Researcher: Which surface does this nanobody cover on its target, a bacterial polymerase beta nucleotidyltransferase domain-containing protein?

The target is: MTQRKISPKIKEITEKIVKEFQPEKIILFGSFAYGKPKPSSDIDLLIIKKSKKRKVERIKEVLMKVESDIPLGPVVYTPKEIQERLDLGDFFFQSIFKKGKLLYEK

The starting binder is: QVQLVETGGGSVQAGDSLTLSCAASERLDDFNKIGWYRQVPGKEREPVAALTIFTDHTNYADSVEGRFTISRDNAKNTMYLRMSSLKPEDTAVYYCAAVTGVEDTPENTYWGQGTQVTVSS

Modeller: It covers the target's last strand, around Leu102 to Glu105, and parts of neighbouring helices and strands. All structures and binding changes here are computed, not observed. Numbering is sequential along each chain, not an antibody scheme. Each variant mutates the best design so far, and only improvements carry forward.

Researcher: Which way does affinity move with His57Arg and Glu103Leu?

Modeller: Downward, by prediction. Arg57 adds a salt bridge to target Glu15, and binder position 103 still touches target Phe97, so the contacts don't explain the decline.

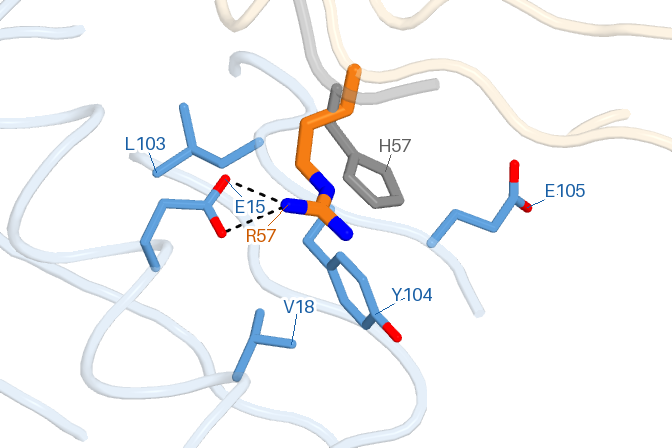
His57Arg is shown near target Glu15 and Tyr104, with the old side chain gray, the new one orange and target residues blue. Each close-up shows one of several predicted models, with close polar atoms joined by dashes; the text follows the consensus of the predictions, so the two can differ.

Researcher: Might Thr55Val and His57Ile make it a weaker binder?

Modeller: Stronger, in fact, as modelled, so both carry forward. Val55 gives up a hydrogen bond to the target's Leu103 backbone but reaches Ile10, while position 57 shifts from target Tyr104 to Lys11 and Thr14. Nonpolar side chains seem to suit this helix face.

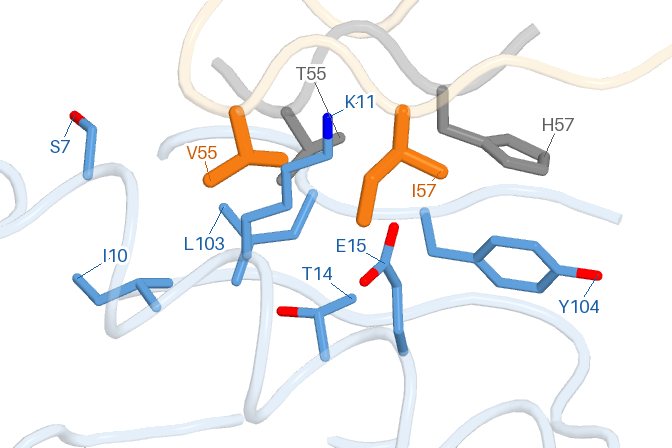
Thr55Val and His57Ile are shown with target Ile10, Lys11 and Thr14.

Researcher: Do Asn32Ala, Thr52Leu, Val55Ala and Ile57Leu cost us anything?

Modeller: Yes, much predicted binding is lost. Positions 32 and 52 lose their hydrogen bonds to the target's backbone, and 55 and 57 let go of its helix.

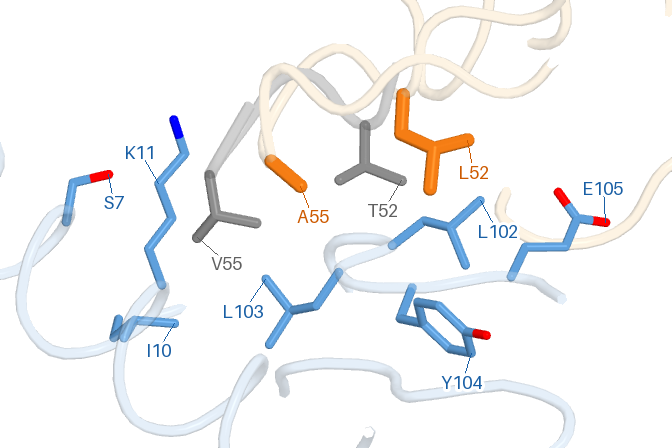
Thr52Leu and Val55Ala are shown with target Ile10 and Leu103.

Researcher: Where does affinity go with Thr52Phe, Ile53Val, Phe54Tyr and Glu103Trp?

Modeller: Upward, in the model, and all four are kept. Phe52 trades a hydrogen bond for packing along target Leu102 to Glu105. Tyr54 hydrogen-bonds to the target's Phe32 backbone, and Trp103 adds target Lys25 and Ile48 to its Phe97 contact. Val53 makes no lasting contact. Broader aromatic coverage probably helps, though no mutation can be credited alone.

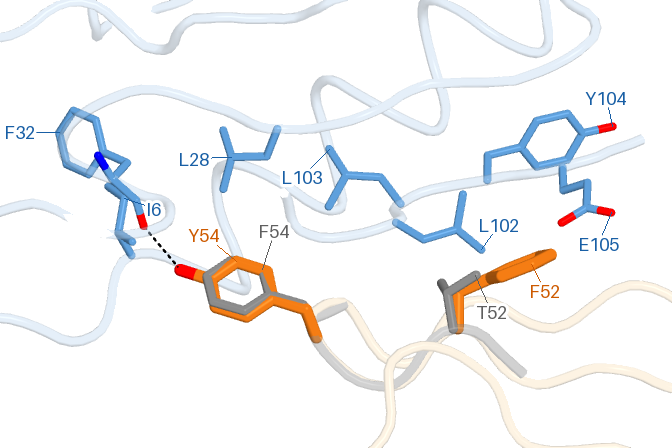
Phe54Tyr and Thr52Phe are shown with target Phe32, Leu102 and Tyr104.

Researcher: Is that design weakened by Tyr54Gln and Ile57Leu?

Modeller: Yes, greatly, by prediction. Gln54 keeps only target Lys101, while Leu57 retains isoleucine's partners, which suggests the missing ring matters.

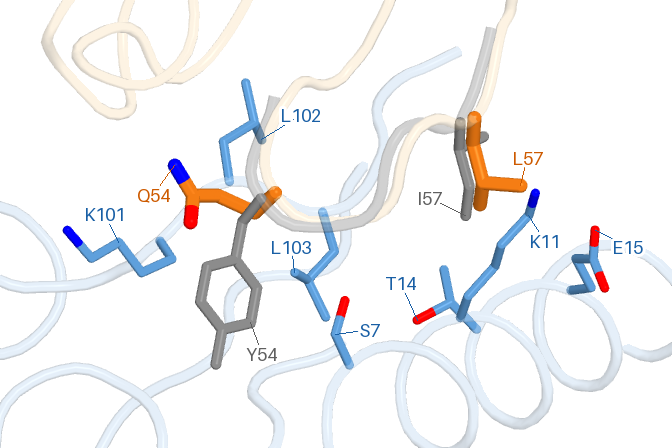
Tyr54Gln and Ile57Leu are shown with target Lys101 and Thr14.

Researcher: Is there a price for Asn32Tyr and Val102Ile?

Modeller: A steep one in computed binding. Both positions keep their partners and Ile102 adds target Gly100, although binder Lys33 leaves target Leu102. That hardly explains such a drop.

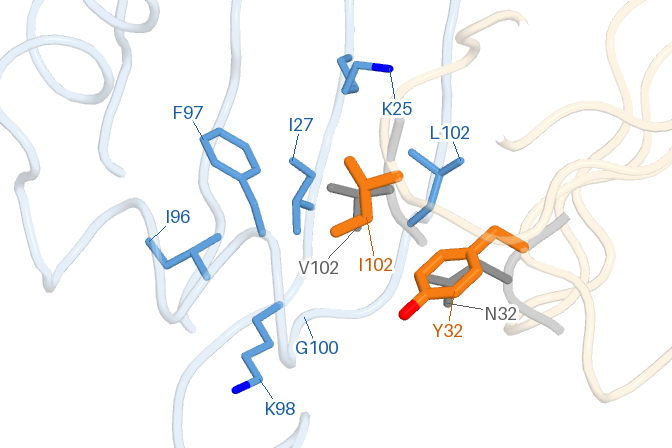
Val102Ile and Asn32Tyr are shown with target Phe97 and Leu102.

Researcher: How does affinity respond to Asn32Asp, Phe52Tyr, Tyr54Leu and Ile57Arg?

Modeller: It is predicted to fall sharply. The original residues touch the target's strands and helix, but this variant cannot be placed reliably, so its contacts are unknown.

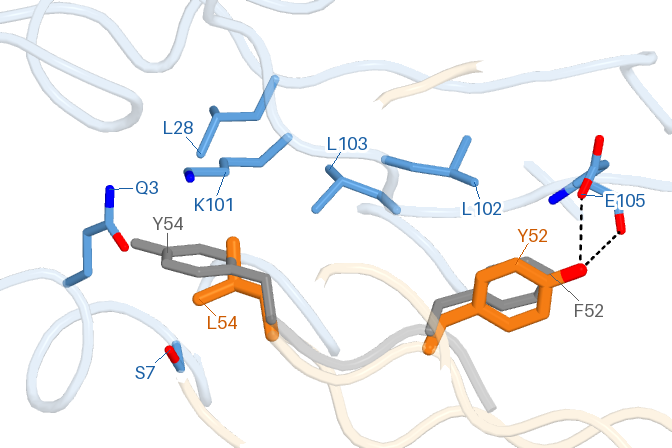
Tyr54Leu and Phe52Tyr are shown with target Leu28 and Leu102.

Researcher: Would Lys33Val, Phe52Leu, Tyr54Asn and Ile57Phe weaken binding?

Modeller: Yes, severely, as modelled. The binder's placement is uncertain, though valine cannot supply Lys33's salt bridge to target Glu105.

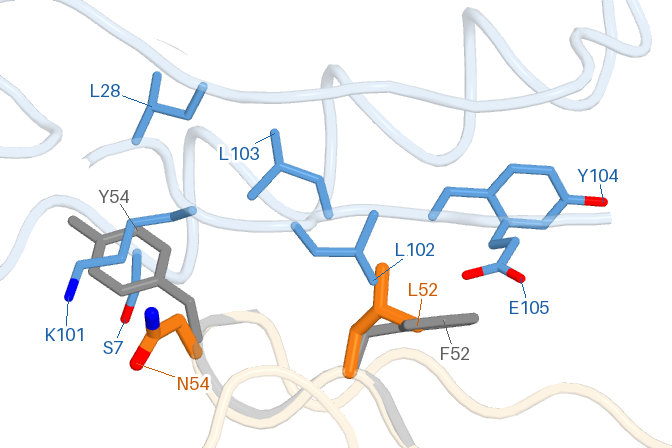
Tyr54Asn and Phe52Leu are overlaid on the earlier design's pose near target Lys101 and Tyr104.

Researcher: Do we lose anything with Phe52Trp and Ile57Leu?

Modeller: Yes, a great deal of predicted binding. Tryptophan may be too bulky where Phe52 lies along the target's strand, but without a dependable structure that is a guess.

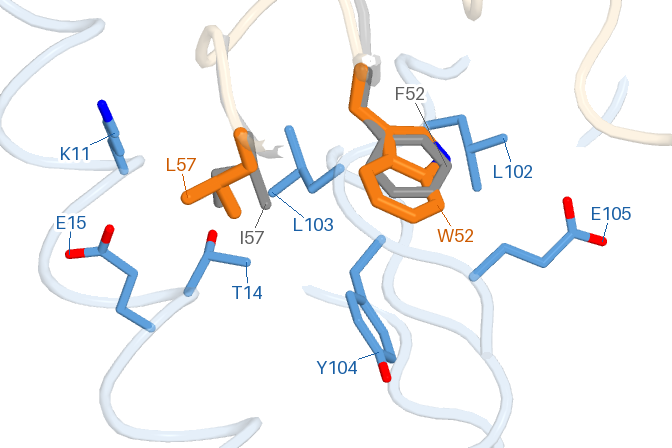
Phe52Trp and Ile57Leu are shown with target Tyr104 and Thr14.

Researcher: Which direction do Phe52Tyr, Val55Leu, Asp56Glu and Asn59Pro take affinity?

Modeller: Far downward, by prediction. Tyr52 hydrogen-bonds to target Glu105 but loses Leu103 and Tyr104. Proline removes Asn59's bond to the target's backbone, and binder Ile57 slips off target Thr14 and Glu15.

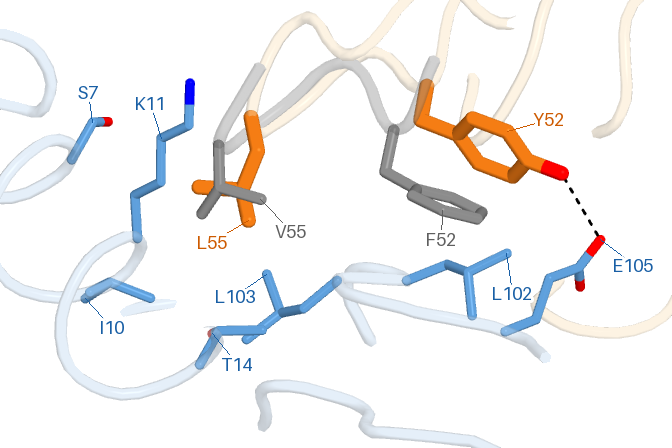
Val55Leu and Phe52Tyr are shown with target Thr14 and Glu105.

Researcher: I wonder whether Phe52Asn, Val55Ile, Asp56Ser and Ile57Thr give a weaker binder.

Modeller: Much weaker, the model says. Ile55 touches more of the helix, but Asn52 loses target Tyr104 and Glu105, and Thr57 exchanges target Thr14 and Glu15 for a bond to the strand's backbone. The gains apparently cannot replace that packing.

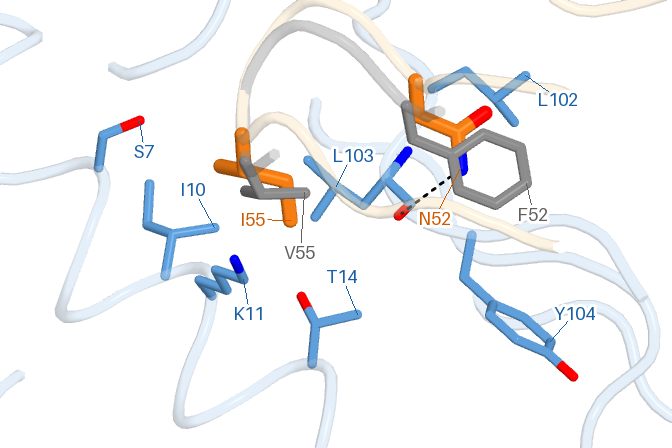
Val55Ile and Phe52Asn are shown with target Ile10 and Leu102.

Researcher: Do Lys33Leu, Ile57Met, Val102Ala and Trp103Arg carry a cost?

Modeller: A large one in predicted binding. No trustworthy arrangement emerges. Losing the salt bridge to target Glu105 and the nonpolar bulk over Phe97 could both contribute.

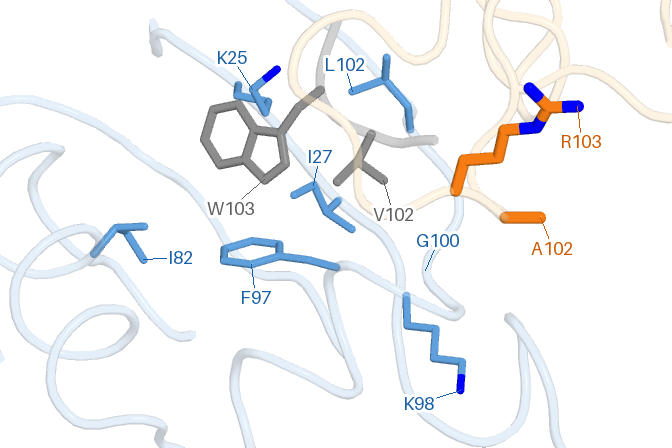
Val102Ala and Trp103Arg are overlaid on the earlier design's pose near target Lys25 and Phe97.

Researcher: Which way does affinity shift with Tyr54Asp and Trp103Gln?

Modeller: Downward, as computed. Asp54 loses target Leu28, Leu103 and the Phe32 bond, while Gln103 keeps only target Phe97. Smaller polar groups seem to cover these largely nonpolar patches poorly.

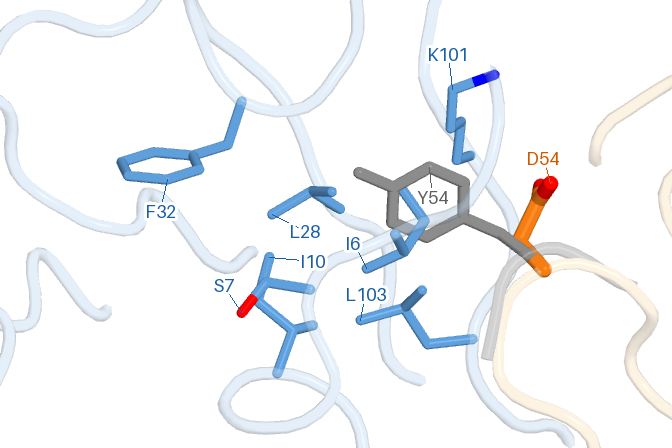
Tyr54Asp is shown with target Ile6, Leu28 and Lys101.

Researcher: Is binding weaker with Val55Leu, Ile57Ala, Val102Thr and Asp104His?

Modeller: Yes, by prediction. Thr102 gains hydrogen bonds to the target's Phe97 backbone, and His104 removes a negative charge near target Glu105. But Ala57 only grazes the helix, which may outweigh both.

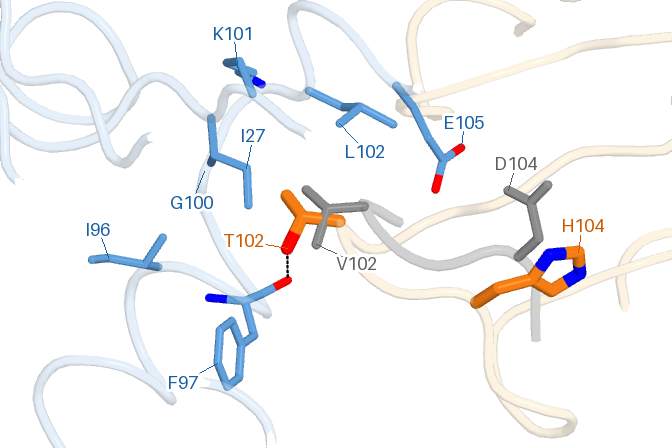
Val102Thr and Asp104His are shown with target Phe97 and Glu105.

Researcher: Do Phe52Leu and Tyr54Ile sacrifice any binding?

Modeller: A lot, in the model. Leu52 loses target Leu103 and Glu105, and Ile54 loses target Leu28 and the Phe32 bond. Being hydrophobic seems insufficient for this pair.

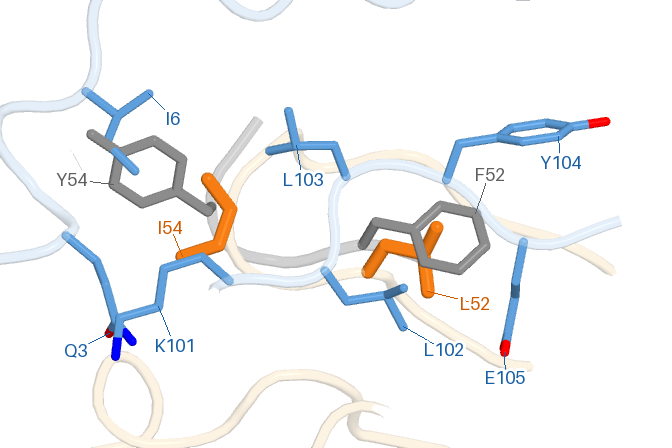
Tyr54Ile and Phe52Leu are shown with target Lys101 and Leu103.

Researcher: Where do Val55Thr, Asp56Asn, Ile57Phe and Trp103Gly send affinity?

Modeller: Steeply down, by prediction. Thr55 keeps only target Lys11, Phe57 swings toward target Tyr104, and Gly103 has no side chain to cover target Ile48 and Phe97.

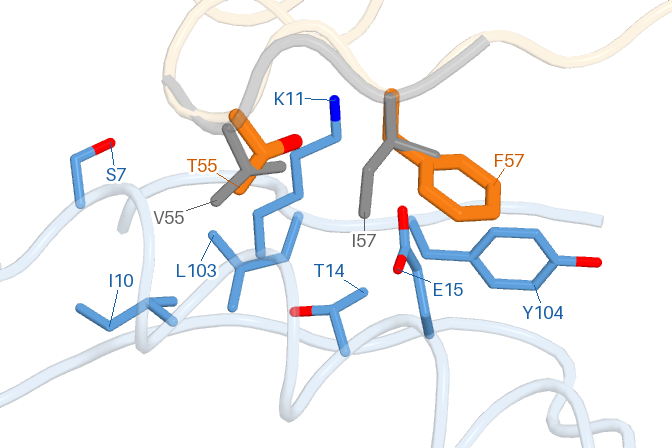
Ile57Phe and Val55Thr are shown with target Lys11 and Tyr104.

Researcher: Could Phe52Leu, Tyr54Leu, Val55Thr and Glu107Asp weaken the binder?

Modeller: Yes, greatly, as modelled. The leucines reach fewer target residues than the rings do, and Thr55 trades target Ile10 for a bond to the Leu103 backbone. Binder position 107 has no stable contact either way.

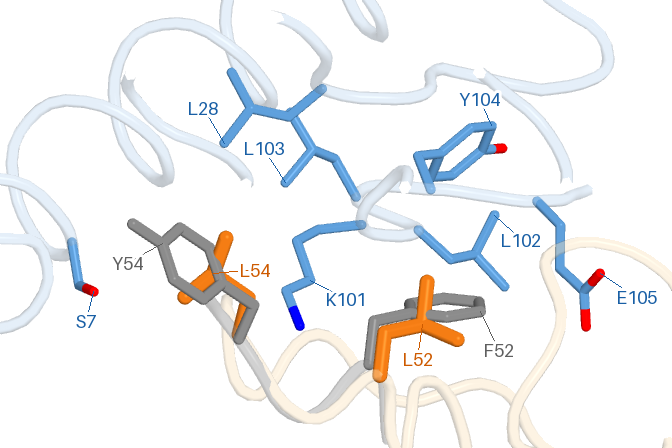
Tyr54Leu and Phe52Leu are shown with target Leu28 and Tyr104.

Researcher: Do Tyr54Gly and Val102Leu cost us binding?

Modeller: Yes, heavily, by prediction. The new leucine adds target Lys101 and Leu102, but Gly54 surrenders all of tyrosine's contacts and merely brushes target Ile6.

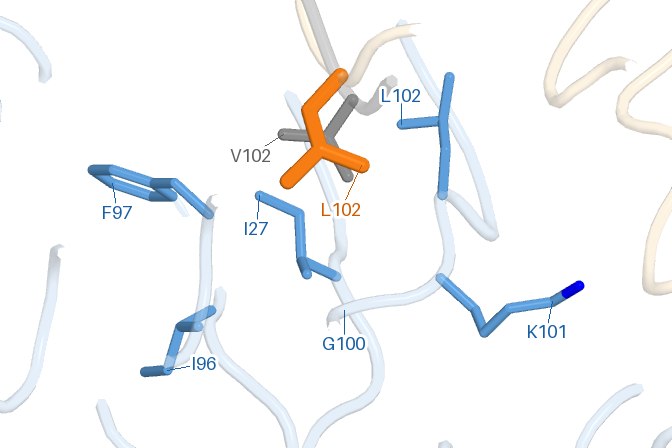
Val102Leu is shown with target Ile27, Phe97 and Lys101.

Researcher: How does affinity move with Asn32Thr, Phe52Glu, Ile57Leu and Asn59Lys?

Modeller: Far downward, as computed. Replacing Phe52's ring with an acid near target Glu105 might cause repulsion, but the complex is too uncertain to tell.

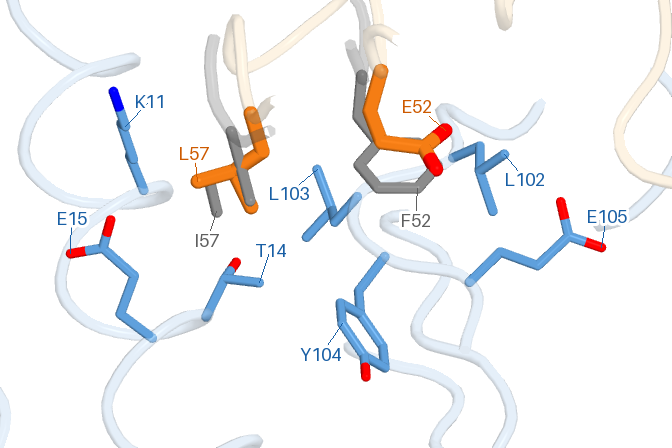
Phe52Glu and Ile57Leu are shown with target Glu105 and Lys11.

Researcher: Which design is best overall?

Modeller: The one carrying Thr52Phe, Ile53Val, Phe54Tyr, Thr55Val, His57Ile and Glu103Trp. It is predicted to bind far better than the start, with a confidently modelled interface.

Its sequence is: QVQLVETGGGSVQAGDSLTLSCAASERLDDFNKIGWYRQVPGKEREPVAALFVYVDITNYADSVEGRFTISRDNAKNTMYLRMSSLKPEDTAVYYCAAVTGVWDTPENTYWGQGTQVTVSS

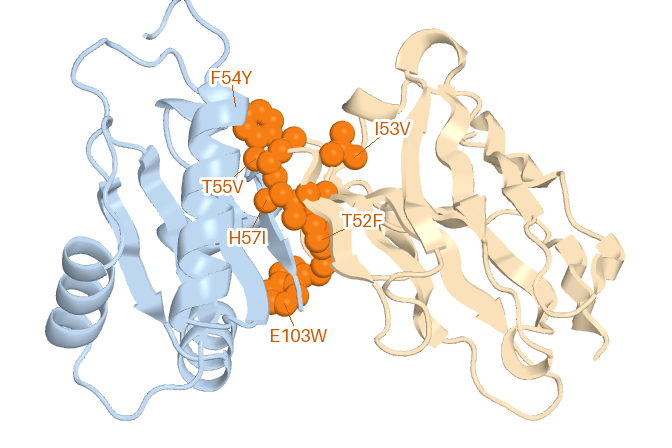
The whole complex shows the target in pale blue, the binder in pale orange and side chains changed from the start as orange spheres.

Researcher: What does this target want from a binder?

Modeller: The predictions favor aromatic rings over the target's strands: Phe52 along Leu102 to Glu105, and Tyr54 against Leu28 with a hydrogen bond to the Phe32 backbone. They favor branched, nonpolar Val55 and Ile57 on the helix around target Lys11, and binder Val102 and Trp103 over target Phe97. Binder Lys33 and Asn59 provide polar links to target Glu105.

They disfavor variants that replace those rings with small, aliphatic or charged residues, and even those with tyrosine or tryptophan at 52. Avoid giving up broad packing just to gain a hydrogen bond. Because the mutations always come in groups, each preference for a single position remains an inference.